Mutations in a minibinder against a Cereibacter acetyltransferase

The target is a GNAT-family acetyltransferase from Cereibacter, or possibly one domain of it. The site spans β-strands and neighboring loops and helices, mixing charged, small polar and hydrophobic side chains.

Target sequence: MQDALELRDLEIGDAGWIVARHAEIYAAEAGFDLSFEAQVAEHMSRFIRTRDPARERAFIACLGGRRVGCLLCTRMGDESARISLFLVEPEMRCRGIGRHLLQQAMNFARAHGYASLCFWTFNGHHTSESLYVSSGFRRVTSHPAHSFGRDVIEQEWEIVL

Starting binder, 89 residues: SEELKFEFKDTDDPEDIKYRRQAIRTAKDYLSLKAENAEDEEDRELAKELLKEHKEVLEENKGNLHEQAKKSRQLMREYMKKTGFLEFN

Predicted starting complex, target first:
């Protein structure tokens, strides 16, 4: 069977999946504690309540009806948007899903009038730095922090579109 | 110090300049958005205070694009940390 990768906006049940999978994957891969899960849950709640559907959306990647990845594109201002909660299921990595999600987020941002797109991440965490660099992003800050029960290097990445 | 304000070495790289200018705009836009639209009153008031500080930072570092951009990013991070909404990838 040939399964086509489909991208869709948020539907009922997706927020729970996003919270659970982020919490589980980041606990396993980065040692994050429940405070990360609490932040992801709060982020999803706020997105649902306050999103501007004209300029903000979720991208849920599905393969054969199964969720395999996601990201959110939210507004930071008139000319700036943010990617957040960018995740690909570990067993589905290195198959172009992350690149596809990122490219669609960039296309969406351009089509909706944003001049820049940014995100925050951690040094050495899962999604490859090479994907961000090859997509045109630059790392613009890097600093030590203590977040989610761990000493981490927090990073901001940005692209001018 | 006055000599620090006028002696910074800026880059000739157009990409660095483009990103630094964007960082300044993003911080202004972000803090303005939060000052108007953050759900909690305390978060809105913090954004208003940081927006005022952002204007002061830009004036204090006039002619030093590197410092303006750096401090702009720092103010956004301060807001995100203090409000509990540092939105990670």
């Amino acid at each position: 069977m040939q399964d086509a990768l489909e991208l869709r906006d948020l539907e009922i049940g997706d927020a729970g999946w996003i919270v659970a999978r982020h919490a589980e994957i980041y606990a396993a891969e980065a040692g994050f504690d429940l405070s990360f899960e609490a932040q992801v849950a709060e982020h999803m709640s706020r997105f649902i309540r306050t999103r501007d559907p004209a300029r903000e959306r979720a991208f849920i990647a599905c393969l054969g009806g199964r969720r395999v990845g996601c990201l959110l594109c939210t507004r930071m201002g008139d000319e700036s948007a943010r990617i957040s909660l960018f995740l690909v299921e570990p067993e589905m990595r290195c198959r172009g899903i992350g690149r596809h999600l990122l490219q669609q987020a960039m296309n969406f941002a351009r089509a909706h009038g944003y001049a820049s797109l940014c995100f925050w991440t951690f040094n050495g965490h899962h999604t490859s730095e090479s994907l961000y660099v090859s997509s045109g992003f630059r790392r613009v800050t890097s600093h030590p922090a203590h977040s989610f029960g761990r000493d981490v290097i927090e990073q901001e990445w940005e692209i001018v579109l | 110090s006055e000599e620090l304000k006028f002696e910074f070495k800026d880059t000739d790289d157009p990409e660095d300049i483009k990103y630094r200018r964007q960082a300044i705009r993003t911080a202004k836009d972000y803090l303005s958005l939060k000052a108007e639209n953050a759900e909690d009153e305390e978060d809105r008031e913090l954004a208003k205070e940081l927006l005022k500080e952002h204007k002061e930072v830009l004036e204090e570092n006039k002619g030093n694009l590197h410092e303006q951009a750096k401090k702009s990013r720092q103010l956004m991070r301060e807001y995100m940390k203090k409000t509990g909404f540092l939105e990670f990838n």

Nothing here rests on measurement: all structures and effects are predicted. Each variant is made from and compared with the current lead, initially the starting binder.

1. Problem: Binder L33, in helix 1, rests against target M76. Is binding predicted to be better with L33E? Solution: No, about the same, so L33 stays. Glutamate forms a salt bridge with target R75, which may just offset the lost hydrophobic contact.

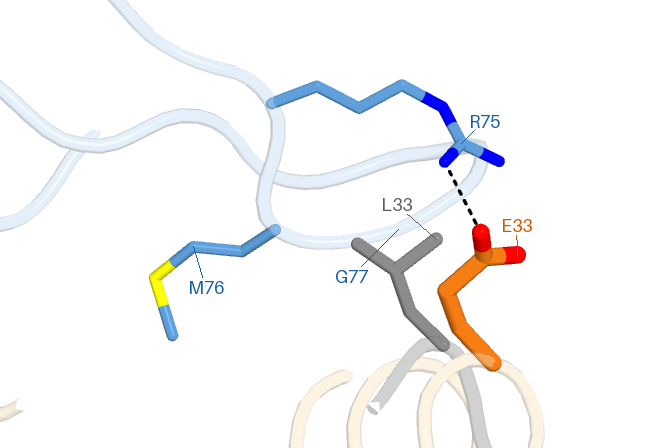
L33E beside target R75, M76 and G77, with the old side chain gray, the new one orange and target residues blue. Here and below, any dashes link polar atoms that lie close in one sampled model; only those that persist from model to model count as bonds in the text.

2. Problem: Binder R73, in helix 3, touches target V140 and pairs with target E158. Would R73M make predicted binding worse or better? Solution: Neither, and R73 stays. Methionine meets target T141, while binder L4, K5 and F6 settle along the same strand, perhaps compensating for the lost salt bridge.

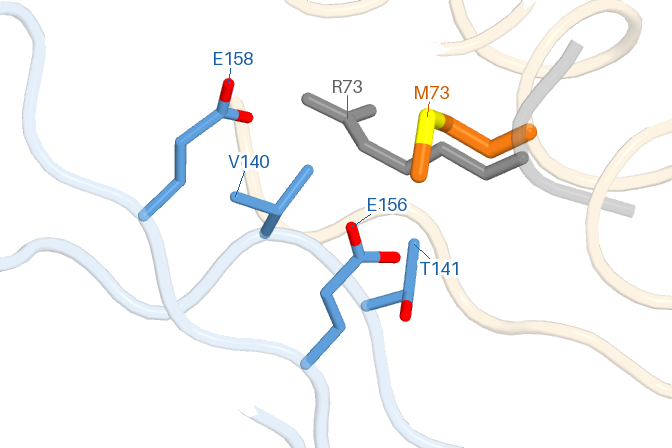
R73M with target V140, T141, E156 and E158.

3. Problem: F85, in the binder's C-terminal loop, lies against target R46. Should F85I be avoided? Solution: Not necessarily; it is predicted to be neutral, though it is not kept. Isoleucine only grazes target Q39, R46 and R82, suggesting that the ring's packing contributes little.

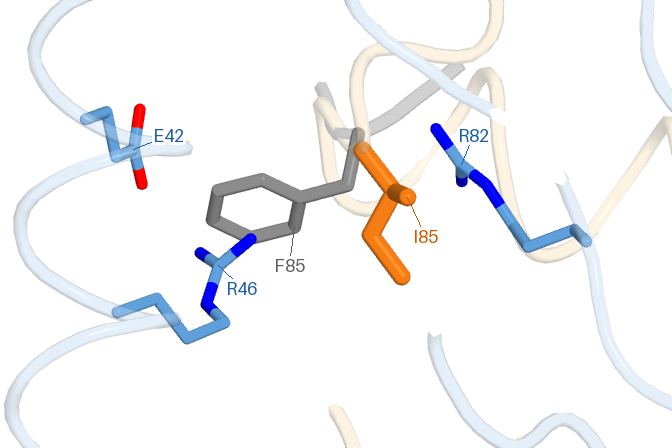
F85I with target E42, R46 and R82.

4. Problem: Binder loop residue E87 contacts target H43 and R82. With E87K, would the modelled binder hold on more firmly? Solution: No, about as firmly, so E87 stays. Lysine reaches target W120 and pairs with target E154, but binder K81 loses its own bridge to E154, so the changes may cancel.

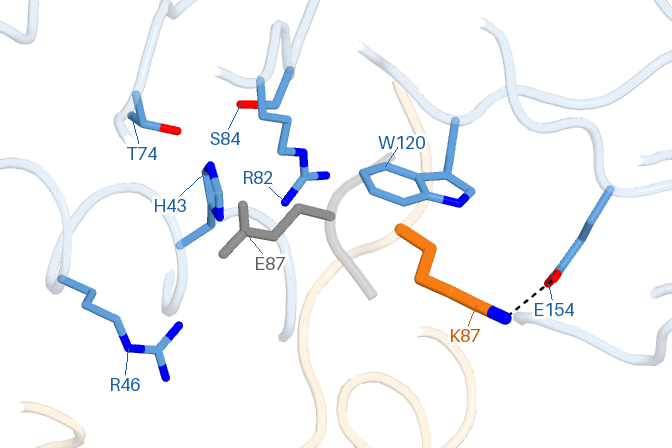
E87K with target H43, R46, R82, W120 and E154.

5. Problem: F85W enlarges the binder ring that leans on target R46. Does it improve computed binding? Solution: No, binding is much the same, and F85 stays. Tryptophan still contacts R46 and its backbone hydrogen-bonds to target R82, but the larger ring apparently adds little.

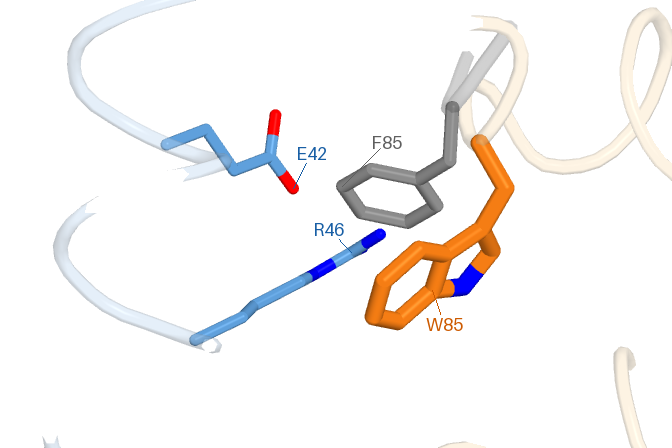
F85W with target E42 and R46.

6. Problem: Binder L33 touches target M76. Would L33Y make predicted binding worse or better? Solution: Better, and this variant becomes the current lead. Tyrosine spreads over target R75, M76 and G77, probably covering this edge more fully than leucine or glutamate. Binder L4, K5 and E7 also engage the target's R139–S142 stretch, although similar contacts bring no net gain in variant 2.

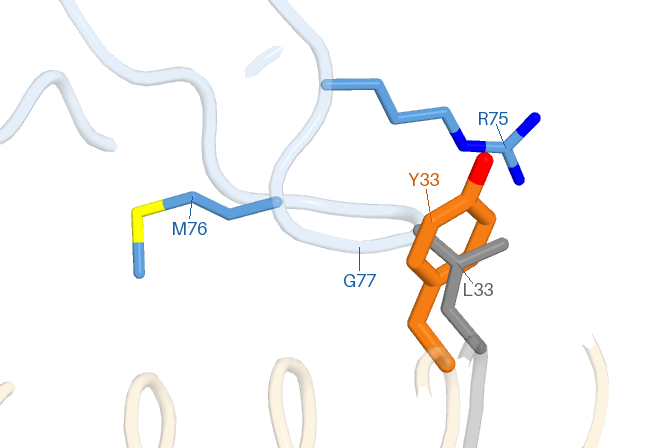
L33Y with target R75, M76 and G77.

7. Problem: E7, in the binder's N-terminal loop, lies along target R139 to T141, with a salt bridge to R139 and hydrogen bonds to target V140 and S142. Should E7G be avoided? Solution: Not necessarily; the prediction is neutral, and E7 stays. Glycine retains only the backbone hydrogen bond with V140, so the side chain seems dispensable.

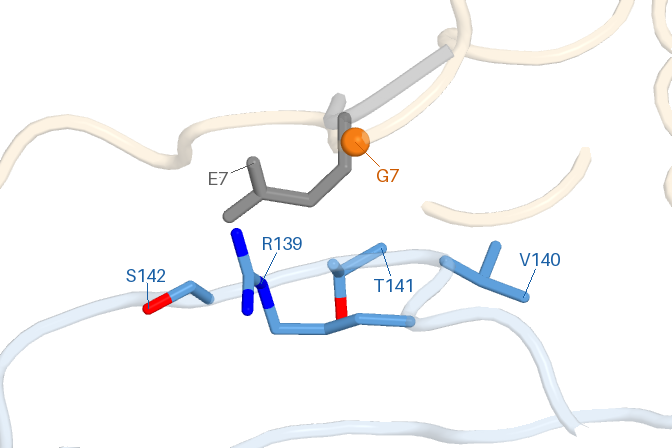
E7G with target R139, V140, T141 and S142.

8. Problem: Binder D29, in helix 1, sits against target G77 to E79 and hydrogen-bonds to the backbone of target D78, E79 and S80, close to D78's like charge. With D29L, would the modelled binder hold on more firmly? Solution: No, far less firmly, so D29 stays. Leucine touches only E79, and binder L4, K5 and E7 lose strand contacts. Aspartate probably anchors the target loop by accepting hydrogen bonds from its backbone NH groups, a benefit that seems to outweigh the charge repulsion.

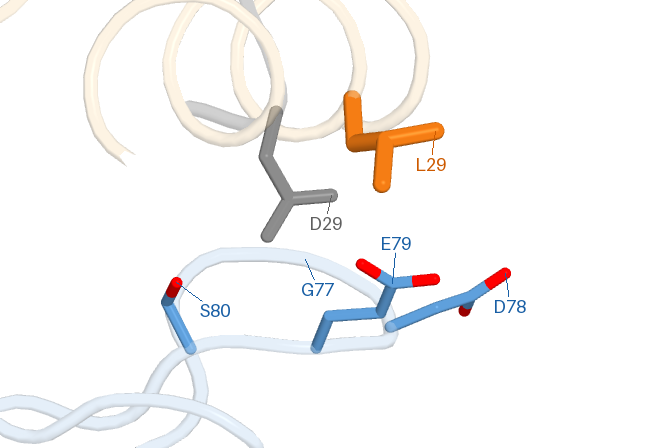
D29L with target G77, D78, E79 and S80.

9. Problem: Binder loop residue F6 rests on target V140. Is binding expected to be better with F6M? Solution: No, about the same, and F6 stays. Methionine finds no lasting partner, and neighboring binder residues lose strand contacts. Binder K81 and L86 regain target E154 and W120 respectively, which may compensate.

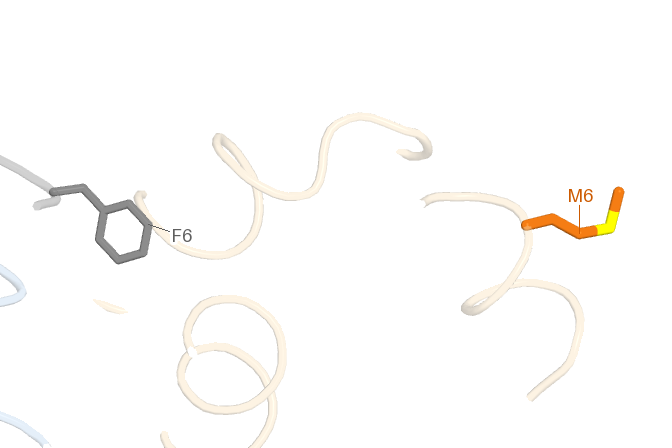
F6M, with the old binder laid onto the new pose and no target residue close enough to draw.

10. Problem: N89, at the binder's C-terminus, touches target F86 and T121 and hydrogen-bonds to the backbone of target F86 and W120. Would N89F make computed binding worse or better? Solution: Neither, so N89 stays. Phenylalanine lies against target F148 and E154 instead, apparently trading hydrogen bonds for packing of similar worth.

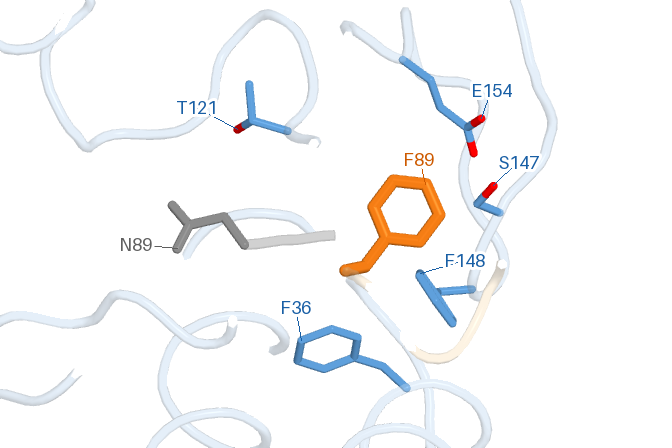
N89F, with the old binder laid onto the new pose, near target F36, T121, F148 and E154.

11. Problem: Binder E15, in helix 1, only brushes target R138. Should E15D be avoided? Solution: Not necessarily; it is predicted to be neutral and is not carried forward. The shorter acid also just brushes R138, so little is likely at stake.

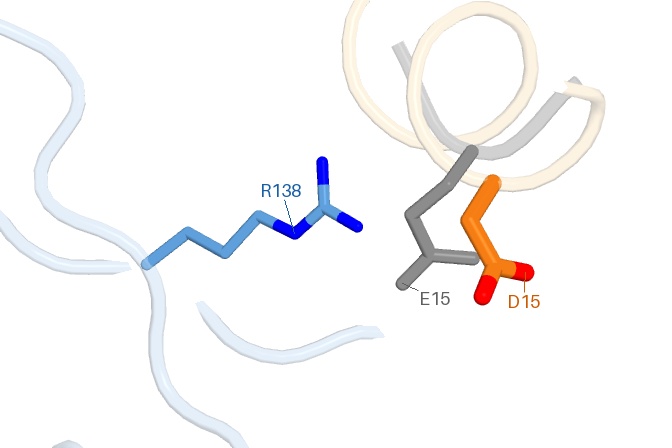
E15D with target R138.

12. Problem: Binder N89 hydrogen-bonds to the target backbone at F86 through its side chain and at W120 through its own backbone. With N89G, would the modelled grip be firmer? Solution: No, about as firm, and N89 stays. Glycine bonds backbone to backbone with both residues, and binder F88 does so with target L85. The main chain seems able to do this job alone.

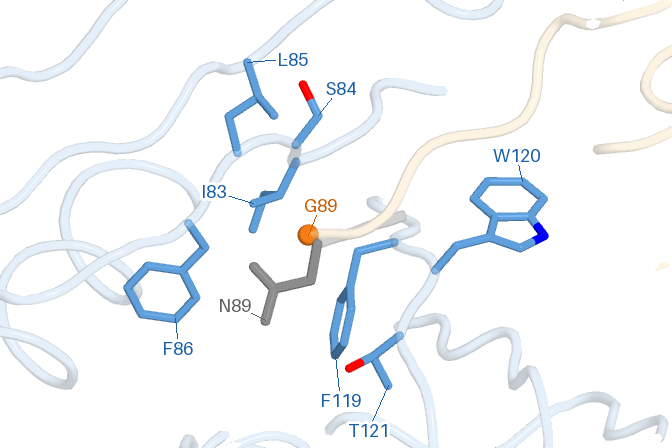
N89G with target L85, F86, W120 and T121.

13. Problem: Binder Q22, in helix 1, fits against target S116 and V160. Does Q22H improve predicted binding? Solution: No, it makes it worse, so Q22 stays. Histidine keeps both contacts and adds a hydrogen bond to S116, but binder T26 loses its bond to target E158, and binder Y19 and M76 lose target I159 and W120 respectively. The rigid ring may disturb the surrounding fit, despite new hydrogen bonds at binder N89.

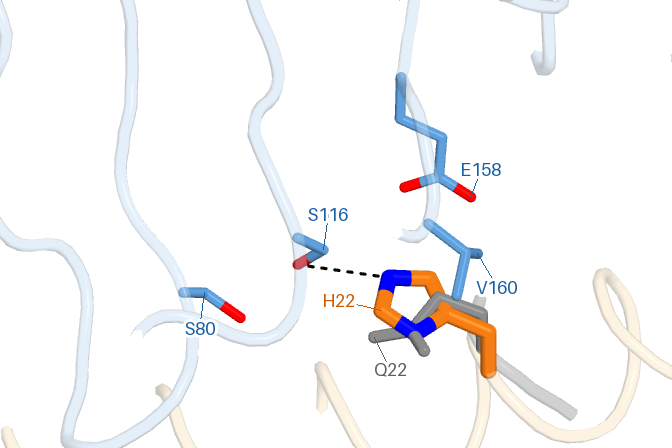
Q22H with target S80, S116, E158 and V160.

14. Problem: Binder R77, in helix 3, lies against target H143 and hydrogen-bonds to it. Would R77Y make predicted binding worse or better? Solution: Better, and it joins L33Y in the current lead. Tyrosine makes the same kinds of contact with H143, and binder F88 gains target T121, as it also does in neutral variant 12. The contacts do not explain the gain; a less flexible aromatic side chain may simply suit the histidine ring.

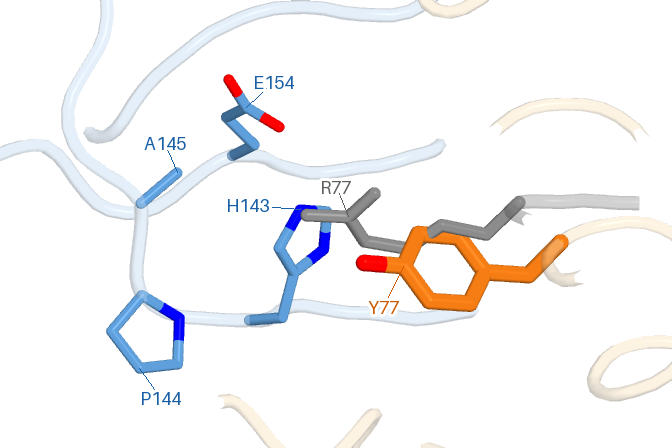
R77Y with target H143, P144, A145 and E154.

15. Problem: Binder M80, in helix 3, presses on target W120. Should M80I be avoided? Solution: Not necessarily; the computed effect is neutral, and M80 stays. The branched isoleucine scarcely reaches target R82 and W120, but binder Y77 and L86 now contact W120, possibly filling in.

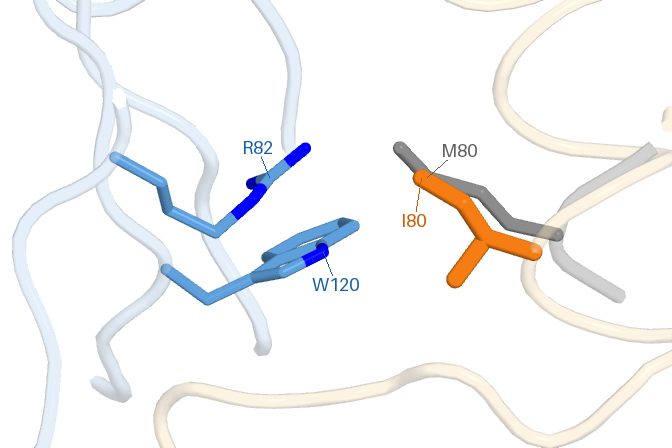
M80I with target R82 and W120.

16. Problem: E15Q removes the charge from a binder residue that skims target R138. With it, would the modelled binder hold on more firmly? Solution: No, about as firmly, so E15 stays. Glutamine's contact with R138 is just as faint, suggesting that charge here matters little.

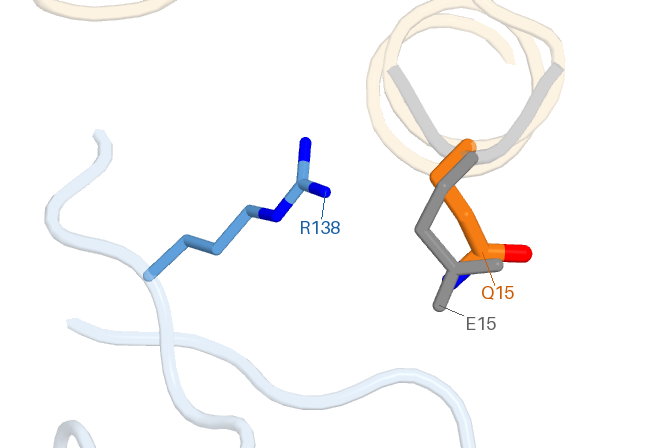
E15Q with target R138.

The best design overall is L33Y/R77Y. It is predicted to bind far better than the start, and its interface is modelled with confidence.

Final sequence: SEELKFEFKDTDDPEDIKYRRQAIRTAKDYLSYKAENAEDEEDRELAKELLKEHKEVLEENKGNLHEQAKKSRQLMYEYMKKTGFLEFN

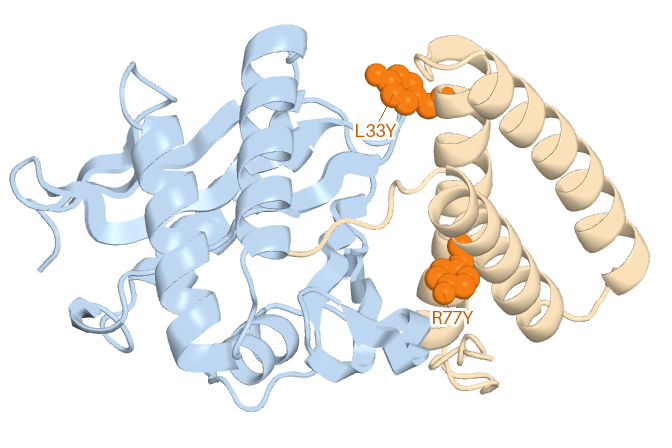
The whole final complex, with the target pale blue, the binder pale orange and the side chains that differ from the start as orange spheres.

The predictions favor a binder whose helix 1 combines polar anchoring with aromatic packing: aspartate at 29 for the target's D78–S80 backbone, tyrosine at 33 across target R75–G77, and glutamine at 22 against target S116 and V160. In helix 3, they favor tyrosine at 77 against target H143. Binder Y19 and T26 also supply packing and hydrogen bonds, and binder D16 and R25 form salt bridges, though no variant tests these positions.

Binder positions 6, 7, 15, 73, 80, 85, 87 and 89 tolerate the mutations tried without predicted gain. What the predictions advise against is leucine at 29, which gives up the hydrogen bonds to the target backbone, and, less severely, histidine at 22, whose extra hydrogen bond appears to come at the expense of the wider fit.